Biochemist: The target is a DUF771 domain-containing protein from Enterococcus, with this sequence: MNNSVTQKIKVETVIEVPQEYVMILRTDYEELQKADDRGRWMSLKEVVSRINRSSKWFCEQVLEKPQYRKKLDVLNDGGFVHYPRGGGDAYSFLRSEMIDFLETNFKEIME

The starting binder is an antibody Fv, with these heavy (HC) and light (LC) chains: VH: QVQLVQSGAEVKKPGASVKVSCKAFGYTFTDHYIHWVRQAPGQGLEWVGWIDPDSGETNYAQKFQGRVTMTRDTSISTAYMELSRLRSDDTAVYYCARLNSKLLIFNIWGQGTMVTVSS VL: DIQMTQSPSSVSASVGDRVTIACRASESIGQILNWYQQRPGKAPQLLIYAAHLFFSGVPSRFSGSGSGTDFTLTINSLQPEDFATYYCQQNNGKTFTFGGGTKLEIK

Structural biologist: The structures and binding effects here are all predictions, so experiments might show something different.

Biochemist: Numbering each chain sequentially, what does G to W at LC position 93 do?

Structural biologist: Predicted binding is essentially unchanged. LC G93, in CDR-L3, only grazes target R38, whereas the tryptophan rests against it. Meanwhile, HC L104 and LC I32 lose their contacts with that arginine, so the new ring may simply replace existing packing. The starting design remains the current lead.

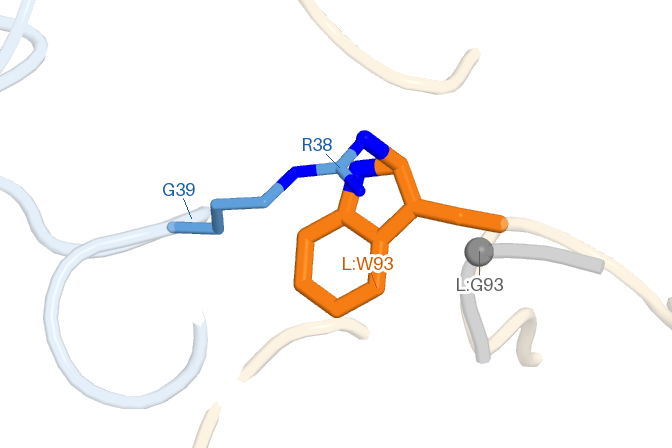
G to W at LC position 93, with the old side chain in gray, the new one in orange and target R38 and G39 in blue. Dashes in these pictures mark polar contacts in a single prediction; the text follows the consensus of the predictions, so the two can differ.

Biochemist: What about Y to M at position 49, F to L at 54 and S to T at 56, all on the LC?

Structural biologist: That gives a large predicted loss. In the current lead, framework residue LC Y49 lies against target W41 and hydrogen-bonds to target H82. In CDR-L2, LC F54 brushes target H82 and R85, and LC S56 meets target L75. The variant cannot be placed reliably. Losing the tyrosine's ring and hydroxyl is a plausible cause, but the mutations are not separated.

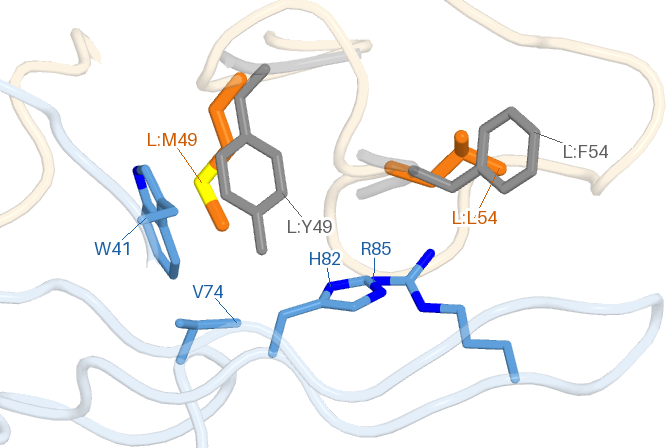
LC Y to M at position 49 and F to L at 54, with target W41, V74, H82 and R85.

Biochemist: And D to K at HC position 54, with H to F at LC position 52 and N to T at LC position 92?

Structural biologist: The predicted effect is neutral, so the current lead stays. HC position 54, in CDR-H2, makes no consistent target contact with either charge. LC F52 gains a faint touch on target S92, and LC T92 skims target R38 as the asparagine does. All three appear peripheral.

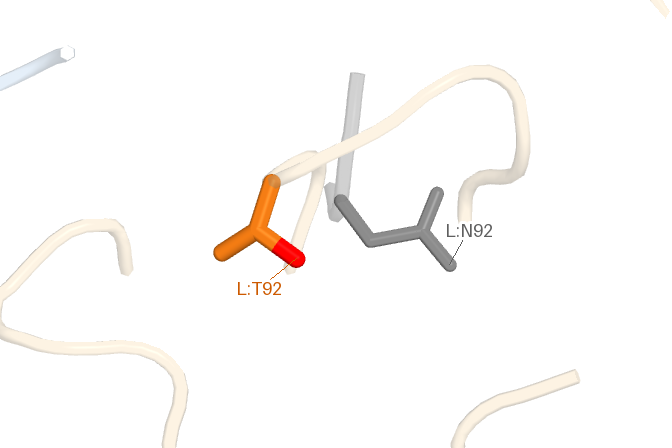
N to T at LC position 92, with no target residue near enough to draw.

Biochemist: Suppose the LC takes L to T at position 53, S to F at 56 and N to W at 92.

Structural biologist: That is predicted to diminish binding sharply. LC L53, in CDR-L2, normally nestles against target W41, H82 and S92, and threonine offers less nonpolar surface. The other mutations put bulky rings where smaller residues meet target L75 and R38. Without a dependable pose, any of them could be responsible.

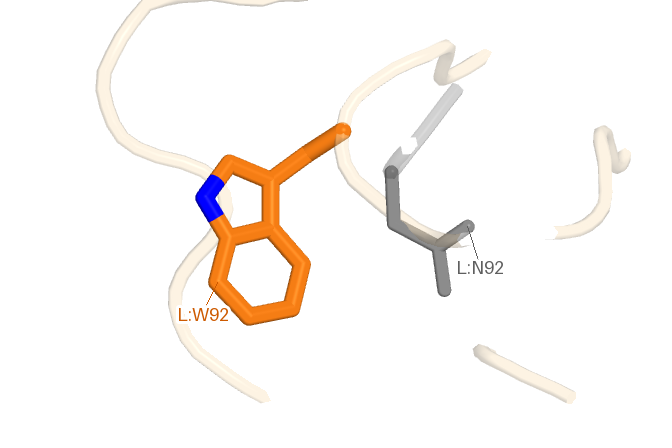
N to W at LC position 92, overlaid on the current lead's pose, with no target residue in drawing range.

Biochemist: How does the LC fare with L to I at position 53, F to L at 54 and S to T at 56?

Structural biologist: The combination is computed to be strongly unfavorable, and its binding geometry is uncertain. The original residues contact target W41, L75, H82 and S92, and faintly R85. Isoleucine and threonine both branch next to the backbone, so this loop may be sensitive to shape even when the chemistry is similar.

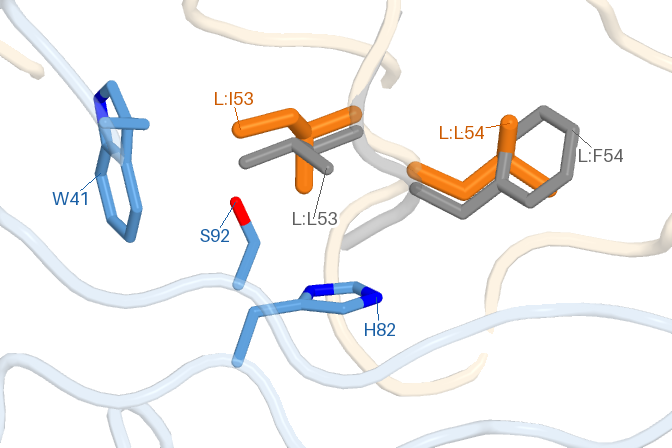
LC L to I at position 53 and F to L at 54, overlaid on the current lead's pose beside target W41, H82 and S92.

Biochemist: What happens with L to Y at HC position 103?

Structural biologist: There is a large predicted loss. HC L103, in CDR-H3, makes hydrophobic contact with target W41 and V74. No trustworthy arrangement emerges for the tyrosine, but I suspect a longer, rigid side chain with a polar tip fits that patch poorly.

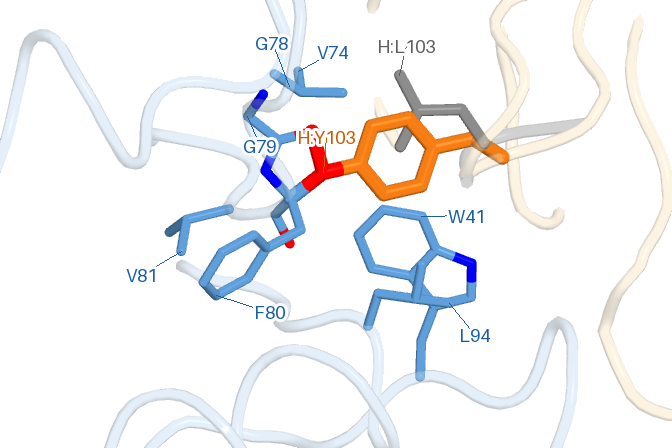
L to Y at HC position 103, among target residues including W41, V74, F80 and L94.

Biochemist: Take L to F at HC position 99, plus N to D at LC position 91 and K to D at LC position 94.

Structural biologist: The predicted effect is strongly negative. None of these CDR-H3 and CDR-L3 residues steadily touches the target in the current lead, and the variant's placement is unclear, so the contacts do not explain it.

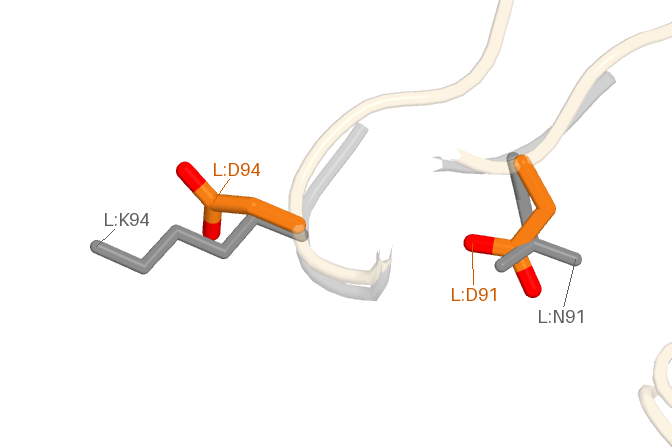
LC N to D at position 91 and K to D at 94, overlaid on the current lead's pose, with no target residue close enough to show.

Biochemist: What does Y to T at LC position 49 do alone?

Structural biologist: It is predicted to diminish binding greatly. The new contacts cannot be assigned, but threonine is probably too short to both cover target W41 and reach target H82 as tyrosine does. This single mutation points to LC Y49 itself, and suggests that merely keeping a hydroxyl is insufficient.

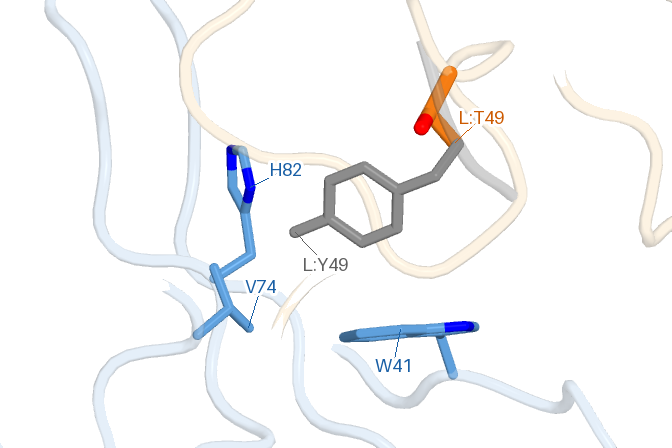
Y to T at LC position 49, overlaid on the current lead's pose with target W41, V74 and H82.

Biochemist: And S to N at LC position 56?

Structural biologist: It is computed to be about neutral, and the current lead keeps its serine. Both side chains sit against target L75, so that contact seems to tolerate a somewhat larger polar residue.

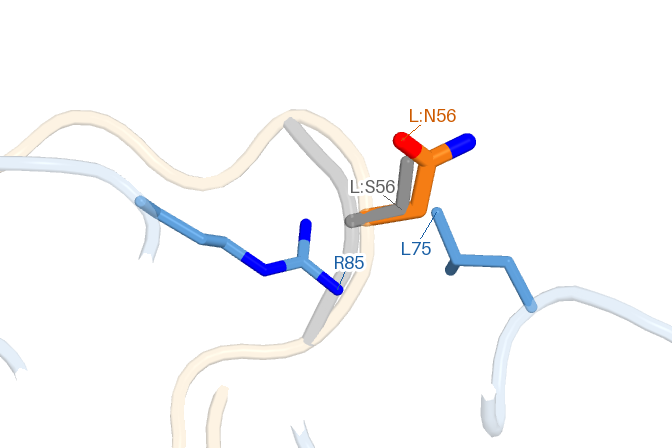
S to N at LC position 56, near target L75 and R85.

Biochemist: How about R to G at HC position 98?

Structural biologist: That brings a predicted loss. HC R98, at the base of CDR-H3, forms a salt bridge with target D77. The variant's pose is unresolved, but glycine cannot supply the positive charge, and it may also loosen the loop.

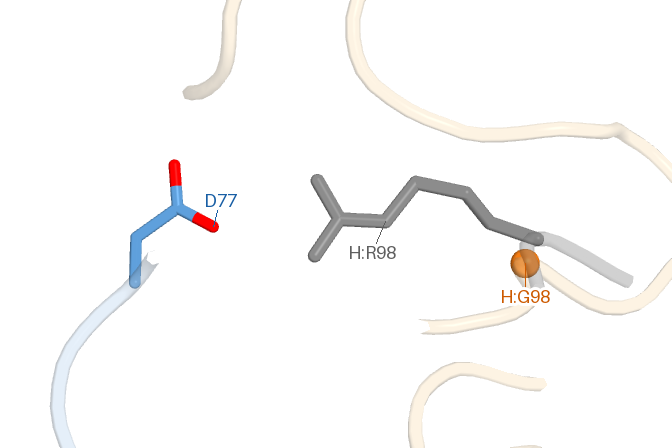
R to G at HC position 98, with target D77.

Biochemist: What if the HC has K to R at position 102, L to T at 103 and L to D at 104?

Structural biologist: This is computed to be highly unfavorable. In the current lead, HC K102 lies along target E97, forms a salt bridge with it and hydrogen-bonds to the backbone of target G78. HC L103 covers target W41 and V74, while HC L104 meets target R38. The variant has no reliable fit. Arginine keeps the charge, so making both leucines polar may be the problem, though its different geometry could matter too.

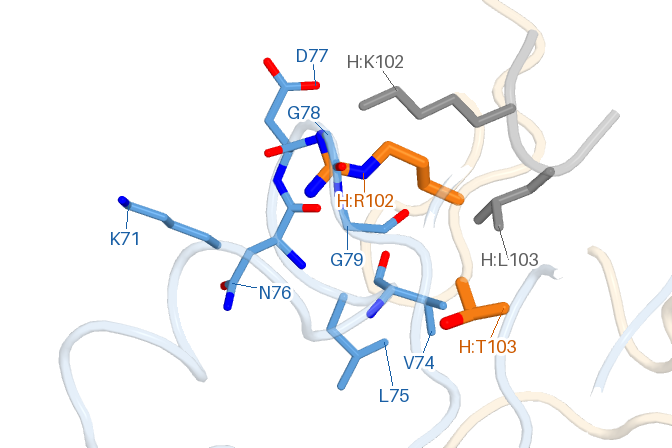
HC K to R at position 102 and L to T at 103, overlaid on the current lead's pose near target K71 and V74 through G79.

Biochemist: What comes of L to N at LC position 53 by itself?

Structural biologist: A large predicted loss. Asparagine is close to leucine in size, but its polar amide is probably a poor substitute against target W41, H82 and S92. Its own contacts are uncertain. Both earlier variants that replace LC L53 also fare badly, consistent with a preference for leucine.

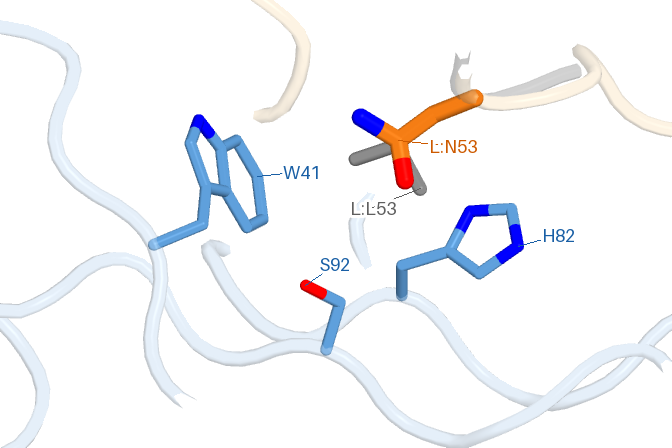
L to N at LC position 53, overlaid on the current lead's pose with target W41, H82 and S92.

Biochemist: Consider K to Y at HC position 102, with F to Y at LC position 54 and N to T at LC position 92.

Structural biologist: The predicted effect is negative, with no well-defined complex. Tyrosine cannot reproduce the salt bridge from HC K102 to target E97. The two original LC residues touch the target only lightly, which makes the lysine's removal my main suspect, although it is not isolated.

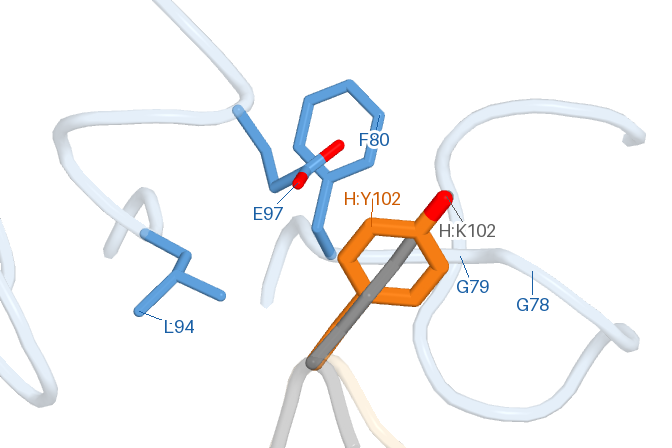
K to Y at HC position 102, overlaid on the current lead's pose near target G78, G79, F80, L94 and E97.

Biochemist: What about H to F at HC position 32?

Structural biologist: It is predicted to diminish binding. HC H32, in CDR-H1, makes glancing contact with target D77. Where the phenylalanine ends up is unclear, and so faint an original contact offers little explanation.

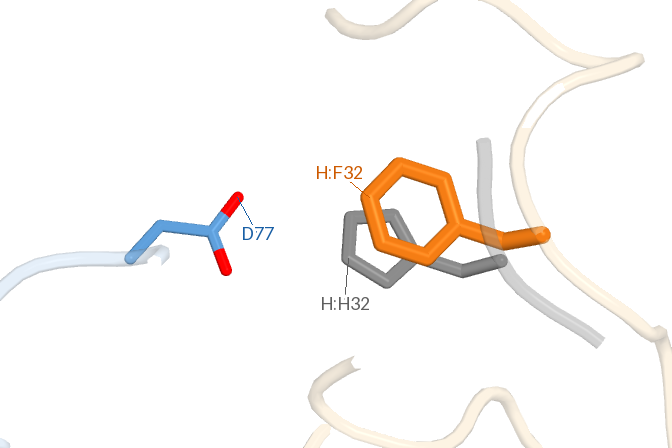
H to F at HC position 32, beside target D77.

Biochemist: And F to S at LC position 96?

Structural biologist: That gives a predicted gain, and this variant becomes the current lead. Neither residue at this CDR-L3 position steadily contacts the target, but the pose shifts. HC K102 now also presses against target G78, and LC F55 meets target L75, while HC L104 loses its contact with target R38. The effect looks indirect, perhaps because removing a bulky ring lets the loops settle differently.

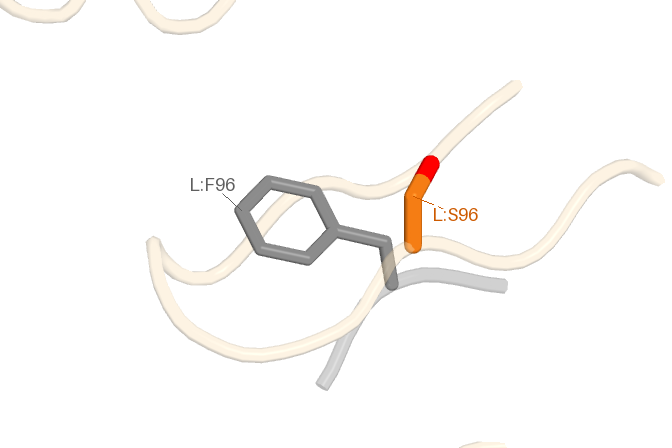
F to S at LC position 96, with no target residue near enough to appear.

Biochemist: On that background, what does F to W at LC position 55 do?

Structural biologist: It is predicted to boost binding. In CDR-L2, LC F55 rests on target L75, whereas the tryptophan reaches both V74 and L75. Its larger ring system probably covers more of this hydrophobic patch. LC W55 joins LC S96 in the current lead.

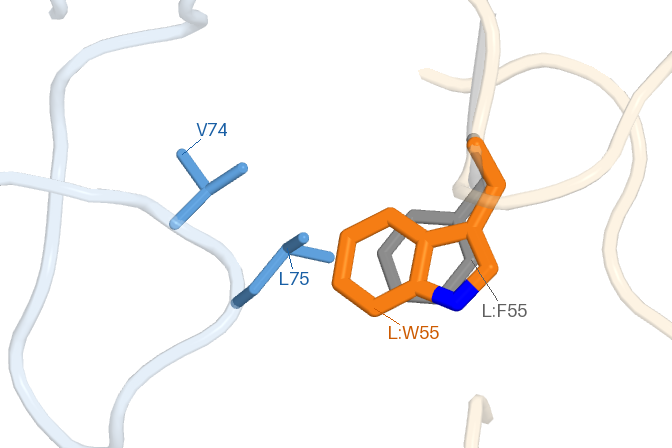
F to W at LC position 55, with target V74 and L75.

Biochemist: What about adding H to F at HC position 32, D to K at HC position 54 and F to L at LC position 54?

Structural biologist: Together they are computed to be favorable, and all three enter the current lead. HC F32 makes fuller contact with target D77 than the histidine does. HC K54 has no steady partner, and LC L54 keeps light contact with target H82 and R85 but drops the phenylalanine's faint touch on target D89. No single mutation can take the credit. HC F32 alone gives a predicted loss in the starting design, so its effect may depend on the shifted pose or the accompanying mutations.

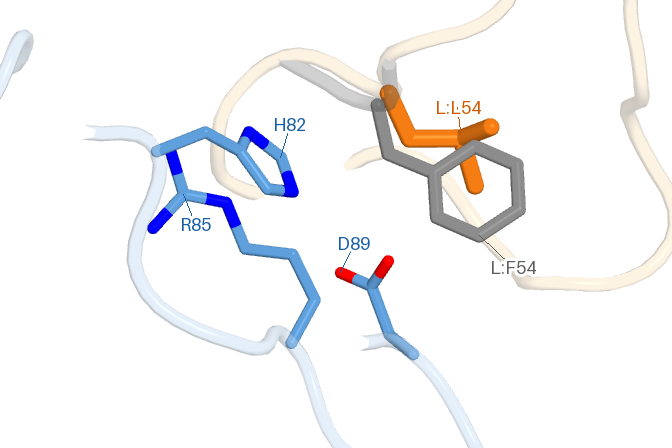
F to L at LC position 54, with target H82, R85 and D89.

Biochemist: How does L to F at HC position 103 fare?

Structural biologist: The predicted effect is negative, so leucine stays. Phenylalanine still contacts target W41 and V74, but HC K102 loses its hydrogen bond to the target G78 backbone, and LC I32 loses contact with target R38. Accommodating the ring seems to disturb other interactions, which fits the earlier tyrosine result.

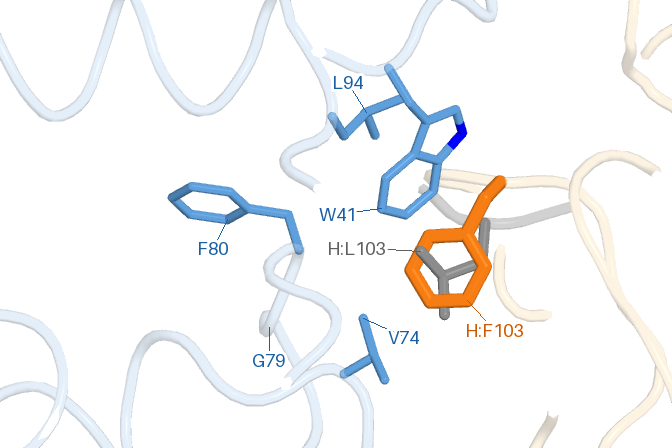
L to F at HC position 103, with target W41, V74, G79, F80 and L94.

Biochemist: Which design ranks highest overall?

Structural biologist: The one carrying HC F32 and K54 with LC L54, W55 and S96. It shows a large predicted gain over the start, with moderate confidence in the modelled interface. Its sequence is: VH: QVQLVQSGAEVKKPGASVKVSCKAFGYTFTDFYIHWVRQAPGQGLEWVGWIDPKSGETNYAQKFQGRVTMTRDTSISTAYMELSRLRSDDTAVYYCARLNSKLLIFNIWGQGTMVTVSS VL: DIQMTQSPSSVSASVGDRVTIACRASESIGQILNWYQQRPGKAPQLLIYAAHLLWSGVPSRFSGSGSGTDFTLTINSLQPEDFATYYCQQNNGKTSTFGGGTKLEIK

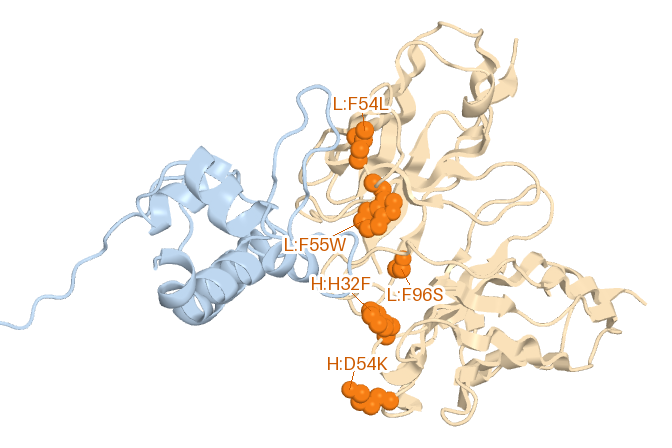
The whole final complex, with the target in pale blue, the binder in pale orange and side chains that differ from the start as orange spheres.

Biochemist: So what does this target want from a binder?

Structural biologist: The predictions favor closely fitted hydrophobic contact around target W41, supplied by HC L103 and LC Y49, A50 and L53, with the tyrosine also hydrogen-bonding to target H82. They favor a broad aromatic, LC W55, over target V74 and L75, with serine or asparagine beside it at LC position 56. LC I32 covers target R38 and G39.

They also favor positive side chains facing the acids: HC R98 for target D77, and HC K102 for target E97 and the G78 backbone. HC F32 adjoins target D77 in the final combination, and a small serine at LC position 96 appears to help indirectly. They argue against aromatic rings at HC position 103, polar replacements for LC L53, losing the tyrosine at LC position 49, and giving up either salt bridge.